Design review of a minibinder against indolepyruvate ferredoxin oxidoreductase

A loop histidine, just past the end of a β-strand, was the landmark of this site on the beta subunit of bacterial indolepyruvate ferredoxin oxidoreductase. All structures and binding effects described here were computed, and none was measured at the bench.

Target sequence: MKQQIIVSGIGGQGALFVTRVIAQAAVDQGIPVLTSETHGMAQRGGTVISTIKVGSFASPLIRTGQADVGLLLWENNLSVHRPLMKSDGVLVLNAAAAGEGIRLDASAIARKLGNAVLANLVLLGCAVRHNALFCDEQACIAAITRLAPERFVDQNLQAFAEGLHG

Starting 83-residue minibinder: GIVLSKPMEDFLEKLRDLGMSIKPVKAENEFGKIKDAVKAVPKTEEALKKLRKILPPEINSSDLPDPEVITDYEKGEITLILN

The two are predicted to dock like this:
């Protein structure tokens, strides 16, 4: 199986942690995974972008029209990533207003949970609810549990559950 | 020859401490352009097993200026593109 995933946001939204959770889910299932994480936000107007290629790929580059899934923590990044998306690709966006793709106000849910940073895992839960990703609920729970600091595991899992069931 | 920032040198030293060898390479960036890069490769199977257990938790993007970081979880290889 193969899946090409974009995860993006702005600084402080935890896009890279989501990237690592998804990559860990692939590793835990014995599926090859290749990630690219960008760290030079000034070149991208404050944008944090990562890619995840699940399955056997030779290159980390997602070419035009090849992305299966876009997880966008910052809605305004959609215009930047749209050329990379397949025409039938799945977009999951952190957004309060209606619009293109699957939308959930993950930031509002995270604030109700007491920590705005949790929006990243709320959005991941939403993606799993809609079957957008190769990994299921249990694979994500295991990866979050492994990767989150022990003192924050329950908080992170609660955020993920809110997106999954909300 | 390449002069690296302190956060980048600190990151590379952490990789060496985990049992990786570092070498200069050329690599394609996210825009398809060939750039100077450094590639970290595990020296032994034991190092590879260690790296697989800690690779995702040990990378913190906020500490690195301007690089693209490519991680091959199967091979335990990390490529740092110098943009």
């Amino acid at each position: 199986m193969k899946q090409q995933i974009i995860v993006s946001g702005i600084g402080g939204q935890g896009a890279l942690f989501v990237t690592r959770v998804i990559a860990q889910a692939a590793v835990d299932q014995g599926i090859p995974v290749l990630t690219s994480e960008t760290h030079g936000m000034a070149q991208r107007g404050g944008t944090v972008i990562s890619t995840i290629k699940v399955g056997s790929f030779a290159s980390p580059l997602i070419r035009t029209g090849q992305a299966d899934v876009g997880l966008l923590l910052w809605e305004n990044n959609l215009s930047v990533h749209r050329p990379l998306m397949k025409s039938d690709g799945v977009l999951v966006l952190n957004a309060a207003a209606a619009g293109e793709g699957i939308r959930l106000d993950a930031s509002a849910i995270a604030r109700k949970l007491g920590n705005a940073v949790l929006a990243n895992l709320v959005l991941l839960g939403c993606a799993v609810r809609h079957n957008a990703l190769f990994c299921d609920e249990q694979a994500c729970i295991a990866a979050i549990t492994r990767l989150a600091p022990e003192r924050f595991v329950d908080q992170n899992l609660q955020a993920f559950a809110e997106g999954l069931h909300g | 020859g390449i002069v690296l920032s302190k956060p980048m040198e600190d990151f590379l030293e952490k990789l060496r401490d985990l049992g990786m060898s570092i070498k200069p390479v050329k690599a394609e960036n996210e825009f398809g352009k060939i750039k100077d890069a450094v590639k970290a490769v595990p020296k032994t199977e034991e190092a590879l097993k260690k790296l697989r257990k800690i690779l995702p938790p040990e990378i913190n993007s906020s500490d690195l200026p301007d690089p693209e970081v490519i991680t091959d979880y199967e091979k335990g290889e990390i490529t740092l593109i110098l943009n």

That histidine, target His39, initially lay against binder Ser61, Pro67 and Val69, while the binder's third strand paired with the target strand running from Val33 to Glu37. Below, residues belong to the binder unless assigned to the target. Each candidate was compared with the working design, the best one at that point.

1. The mutations p.Leu64Glu and p.Glu68Leu probably made no difference to predicted binding. On the third strand, Leu68 gave up the glutamate's hydrogen bond to target Ser36 and only brushed that area, while loop residue Glu64 grazed target Arg44. New contacts from Leu55 and Ile59 may have compensated. Neither mutation was kept.

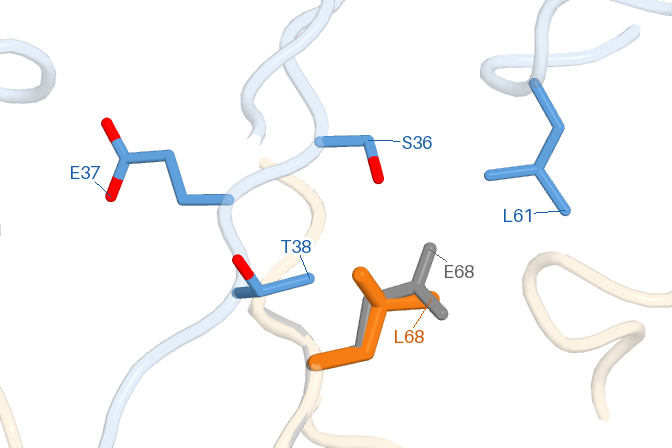
The p.Glu68Leu mutation beside target Ser36, Glu37, Thr38 and Leu61, with the old side chain gray, the new one orange and target residues blue. The close-ups each come from a single predicted structure, whose polar contacts are dashed; the discussion ignores those that don't recur across predictions.

2. With p.Glu68Gln introduced, the computed affinity of the binder for the target held steady. Glutamine preserved the hydrogen bond to target Ser36, suggesting that the negative charge was dispensable. The working design stayed unchanged.

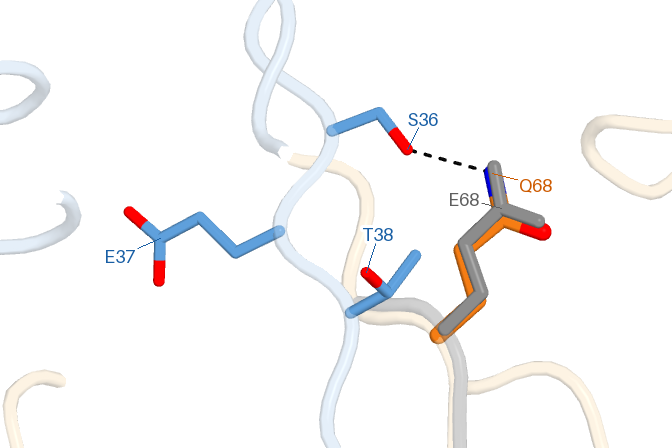
The p.Glu68Gln mutation with target Ser36, Glu37 and Thr38.

3. Together, p.Ser61His and p.Asp72Trp likely disfavored complex formation in the model and were dropped. In the second helix, His61 sat more loosely against target His39 than serine had. Trp72, on the third strand, still met target Leu34 and also reached target Ala58, so added contact did not guarantee a gain. Either mutation could have been responsible.

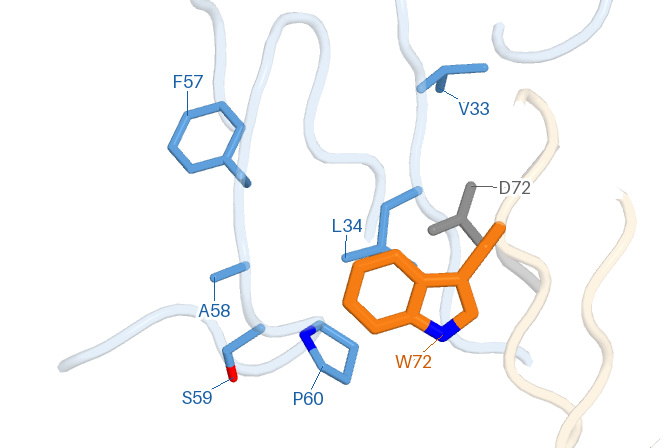
The p.Asp72Trp mutation near target Leu34, Ala58 and Pro60.

4. The pair p.Glu68Tyr and p.Ile70Val probably had no effect on modelled binding. Tyr68 retained the hydrogen bond to target Ser36 and lay against target Ser36 and Glu37. Val70, like isoleucine, touched target Pro60, and it added target Leu34. These extra contacts brought no evident benefit, and the pair was set aside.

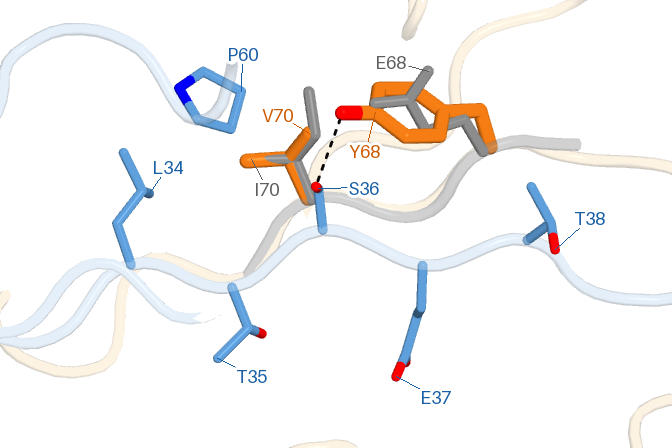
The p.Glu68Tyr and p.Ile70Val mutations with target Leu34, Ser36, Glu37 and Pro60.

5. With p.Ser61Ile and p.Glu68Gln in place, predicted affinity stayed about level. Ile61 rested on target His39 as serine had, and Gln68 maintained the bond to target Ser36. Position 61 apparently did not require a hydroxyl here. Neither mutation was adopted.

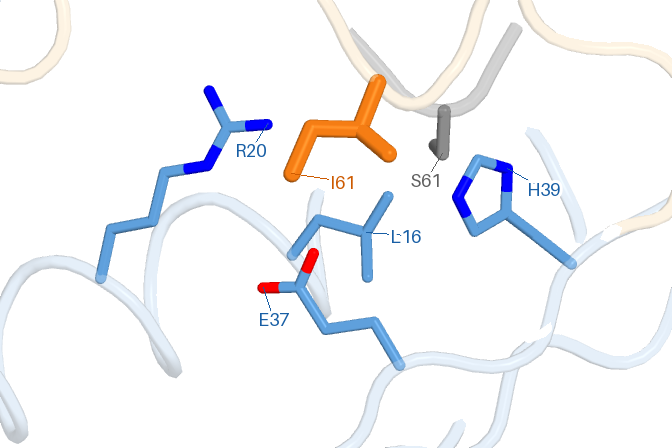
The p.Ser61Ile mutation near target Arg20, Glu37 and His39.

6. The mutation p.Pro67Val likely favored complex formation, by computation, and entered the working design. Proline, in the loop before the third strand, had lain against target His39 and shared a backbone hydrogen bond with it; valine only skimmed target Glu37 and His39. These contacts did not explain the gain, though removing the proline ring may have let the backbone settle more comfortably.

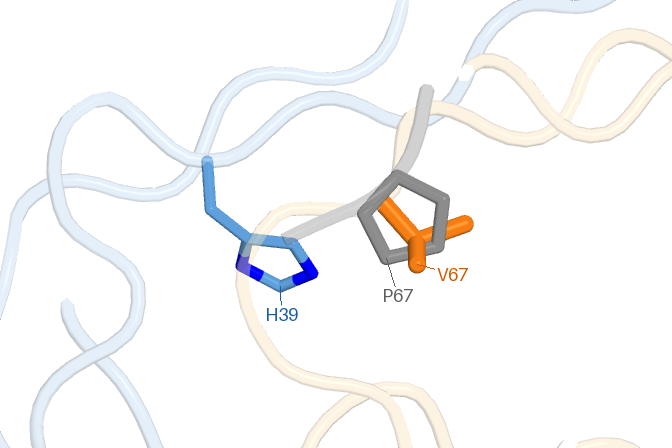
The p.Pro67Val mutation beside target His39.

7. Combining p.Asn29Met with p.Ser61Gly probably impaired predicted binding, and both were discarded. Met29, on the first strand, lost a faint contact with target Leu61. Ser61 had by now been both touching and hydrogen-bonding to target His39, whereas glycine merely grazed target Gly40 and Met41. Glycine may also have loosened the helix, but its effect was not isolated.

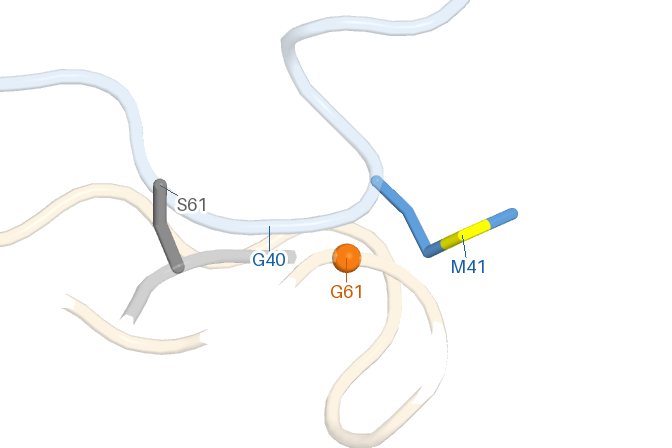
The p.Ser61Gly mutation near target Gly40 and Met41, with the old binder laid onto the new pose.

8. With p.Ile70Met and p.Asn83Arg introduced, computed affinity rose, and both were carried forward. Where isoleucine had met only target Pro60, the longer, flexible methionine spanned target Ser36, Pro60 and Leu61, plausibly suiting this largely nonpolar patch. The previously unengaged C-terminal position now reached target Thr38. Glu68 lost its bond to target Ser36, while Ser61 and Leu64 gained contacts. Neither mutation could be credited alone.

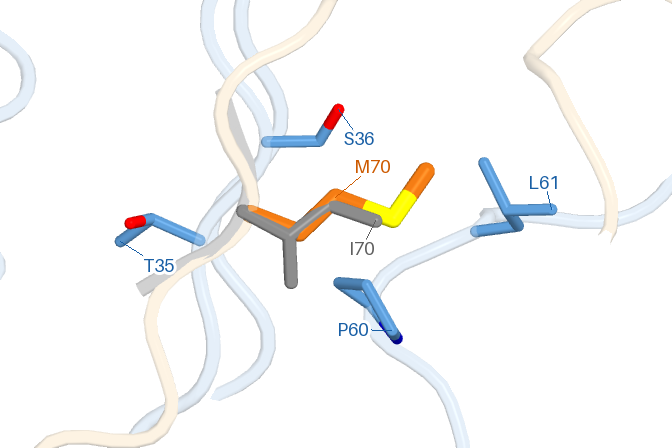
The p.Ile70Met mutation with target Ser36, Pro60 and Leu61.

9. The mutations p.Glu68Gln and p.Val69Thr likely disfavored the modelled complex and were rejected. Gln68 restored the bond to target Ser36. Thr69 kept its backbone pairing with target Glu37 but lost valine's packing against target His39. Since Gln68 had earlier been harmless, exchanging a valine methyl for a hydroxyl was the likelier cause.

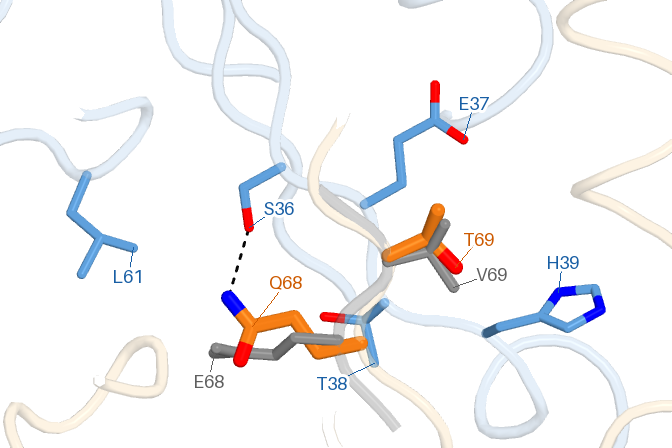
The p.Val69Thr and p.Glu68Gln mutations along target Ser36 to His39.

10. The pair p.Glu30Gln and p.Val69Thr probably weakened predicted binding and was not retained. Loop position 30 remained in light contact with target Thr38, Ile49 and Leu61. This time Thr69 hydrogen-bonded to target His39, but that polar contact apparently could not replace valine's nonpolar fit. Arg83 also parted from target Thr38.

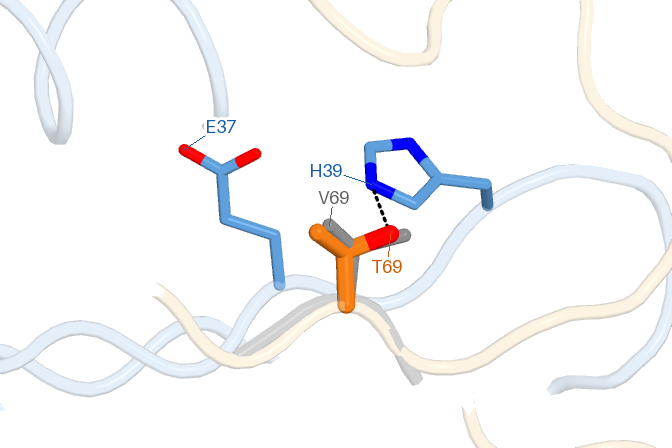
The p.Val69Thr mutation with target Glu37 and His39.

11. With p.Ile59Phe and p.Val67Asn introduced, modelled affinity fell, so the working design stood. Ile59, in the second helix, had nestled against target His39; the bulkier phenylalanine only brushed it and target Arg20. Asn67 preserved the backbone bond to target His39 that Val67 now made. Poor aromatic fit or added polarity could each have contributed.

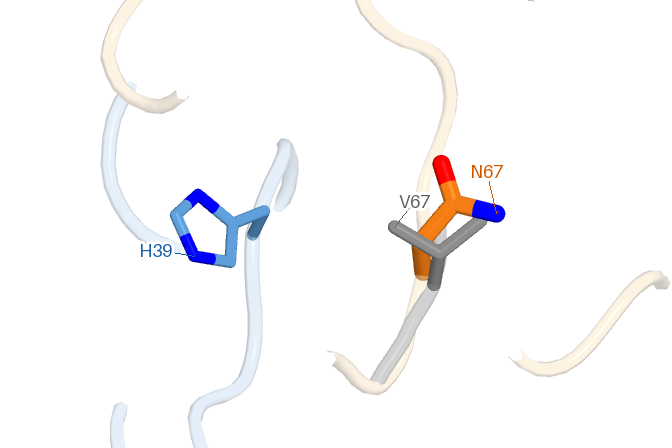
The p.Val67Asn mutation beside target His39.

12. On its own, p.Glu30Gln likely left predicted complex formation unaffected and was not taken up. Both side chains skimmed target Thr38, Ile49 and Leu61. This pointed to Thr69 as the liability in candidate 10. Ser61 lost its hydrogen bonds to target Gly40 without evident cost, suggesting that they mattered little.

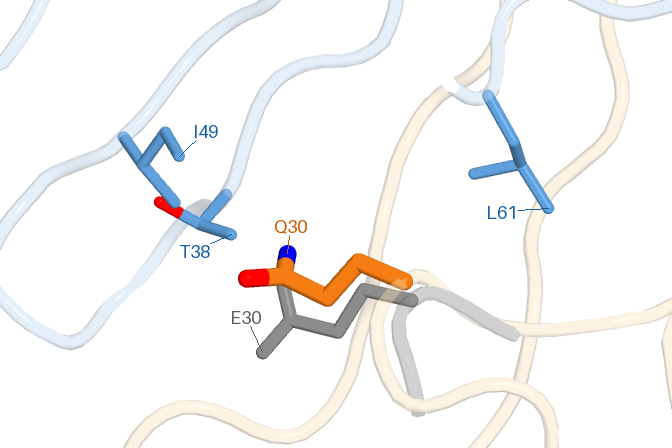
The p.Glu30Gln mutation with target Thr38, Ile49 and Leu61.

13. Together, p.Pro56Lys and p.Val67Tyr probably impaired computed binding severely, and both were dropped. In the second helix, Pro56 had rested on target Arg20, whereas lysine only grazed target Leu147, perhaps repelled by the arginine. Tyr67 kept the backbone bond to target His39, but Ser61 lost its hold on that residue. Charge and bulk could not be separated as causes.

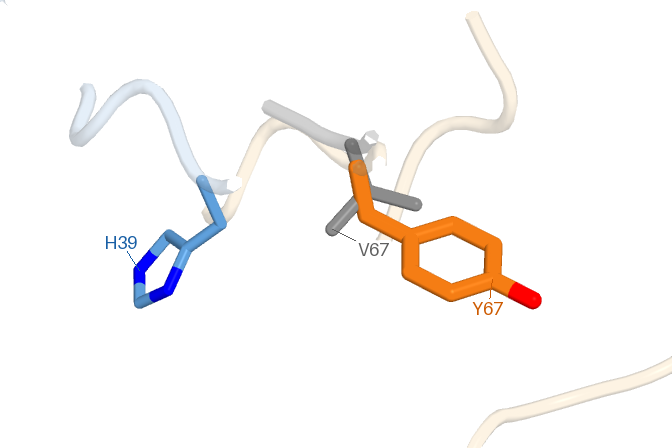
The p.Val67Tyr mutation beside target His39.

14. With p.Asn29Val and p.Val67Leu introduced, predicted affinity was essentially unchanged. Position 29 still lightly touched target Leu61, and leucine kept the backbone bond to target His39, suggesting room for another aliphatic residue. Elsewhere, Glu28 lost a salt bridge to target Arg63 as Phe31 moved against that arginine. The working design was retained.

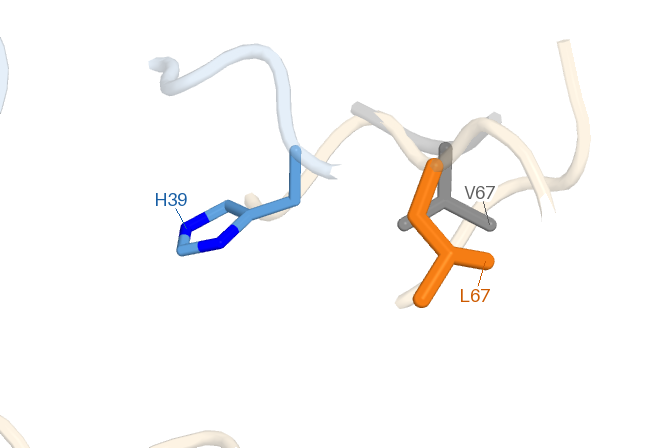
The p.Val67Leu mutation beside target His39.

15. The mutations p.Lys53Glu and p.Val69Thr likely disfavored complex formation strongly in the model and were rejected. Lys53, in the second helix, had made no lasting target contact, and glutamate scarcely reached target Gln24 and Arg146. Thr69 again traded packing against target His39 for a hydrogen bond. The contacts did not explain why this loss exceeded the earlier ones with threonine.

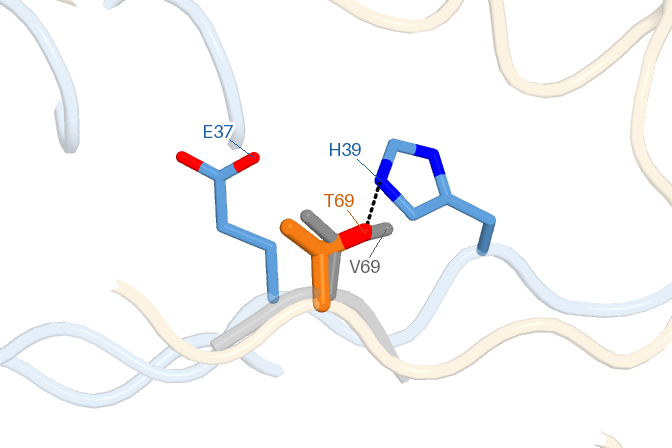
The p.Val69Thr mutation near target Glu37 and His39.

16. The pair p.Glu30Gln and p.Pro57Met probably improved predicted binding and joined the working design. Gln30 kept the same light contacts. In the second helix, Pro57 had only brushed target Arg20, but methionine lay against target Arg146 and Leu147, whose aliphatic portions could suit it. Pro56 shifted from target Arg20 to target Gln24 and Val27, and Asn60 met the arginine instead. Because Gln30 alone had been neutral, Met57 was the likely source of the gain.

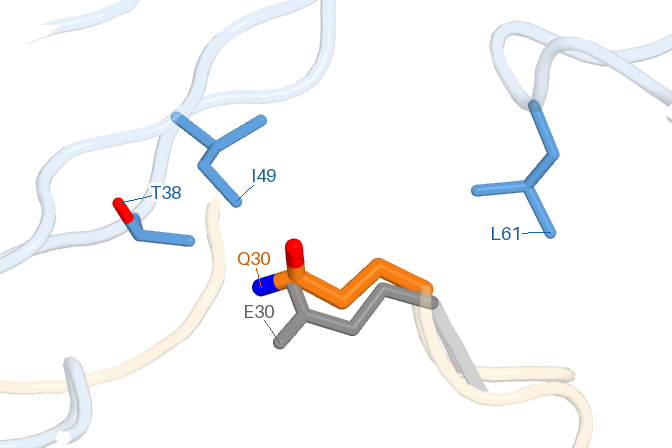
The p.Glu30Gln mutation near target Thr38, Ile49 and Leu61.

Candidate 16 was the best overall, carrying p.Glu30Gln, p.Pro57Met, p.Pro67Val, p.Ile70Met and p.Asn83Arg. It was predicted to bind far better than the starting design, with a confidently modelled interface.

Final sequence: GIVLSKPMEDFLEKLRDLGMSIKPVKAENQFGKIKDAVKAVPKTEEALKKLRKILPMEINSSDLPDVEVMTDYEKGEITLILR

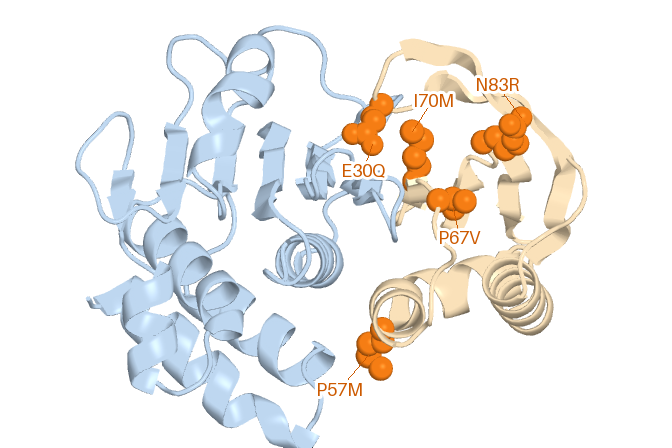
The final complex, with the target pale blue, the binder pale orange and side chains that differ from the start as orange spheres.

Overall, the predictions favored a paired strand supported by nonpolar side chains. Binder Val67, Val69, Thr71 and Tyr73 made backbone hydrogen bonds to target His39, Glu37, Thr35 and Val33, respectively. Tyr73, never varied, also covered target Ala23 and Val27. The preferred side chains were valine at 69 against the histidine, valine or perhaps leucine at 67, and methionine at 57 toward target Arg146 and Leu147. Methionine at 70, over target Pro60 and Leu61, was favored jointly with Arg83, although the arginine's contact did not persist.

Position 68 tolerated varied chemistry, and position 30 accepted glutamate or glutamine. The predictions argued most consistently against threonine at 69. Lys56, Tyr67, Asn67, Phe59, Trp72, Met29, Glu53 and histidine or glycine at 61 also warranted caution, though each appeared only within an unfavorable pair.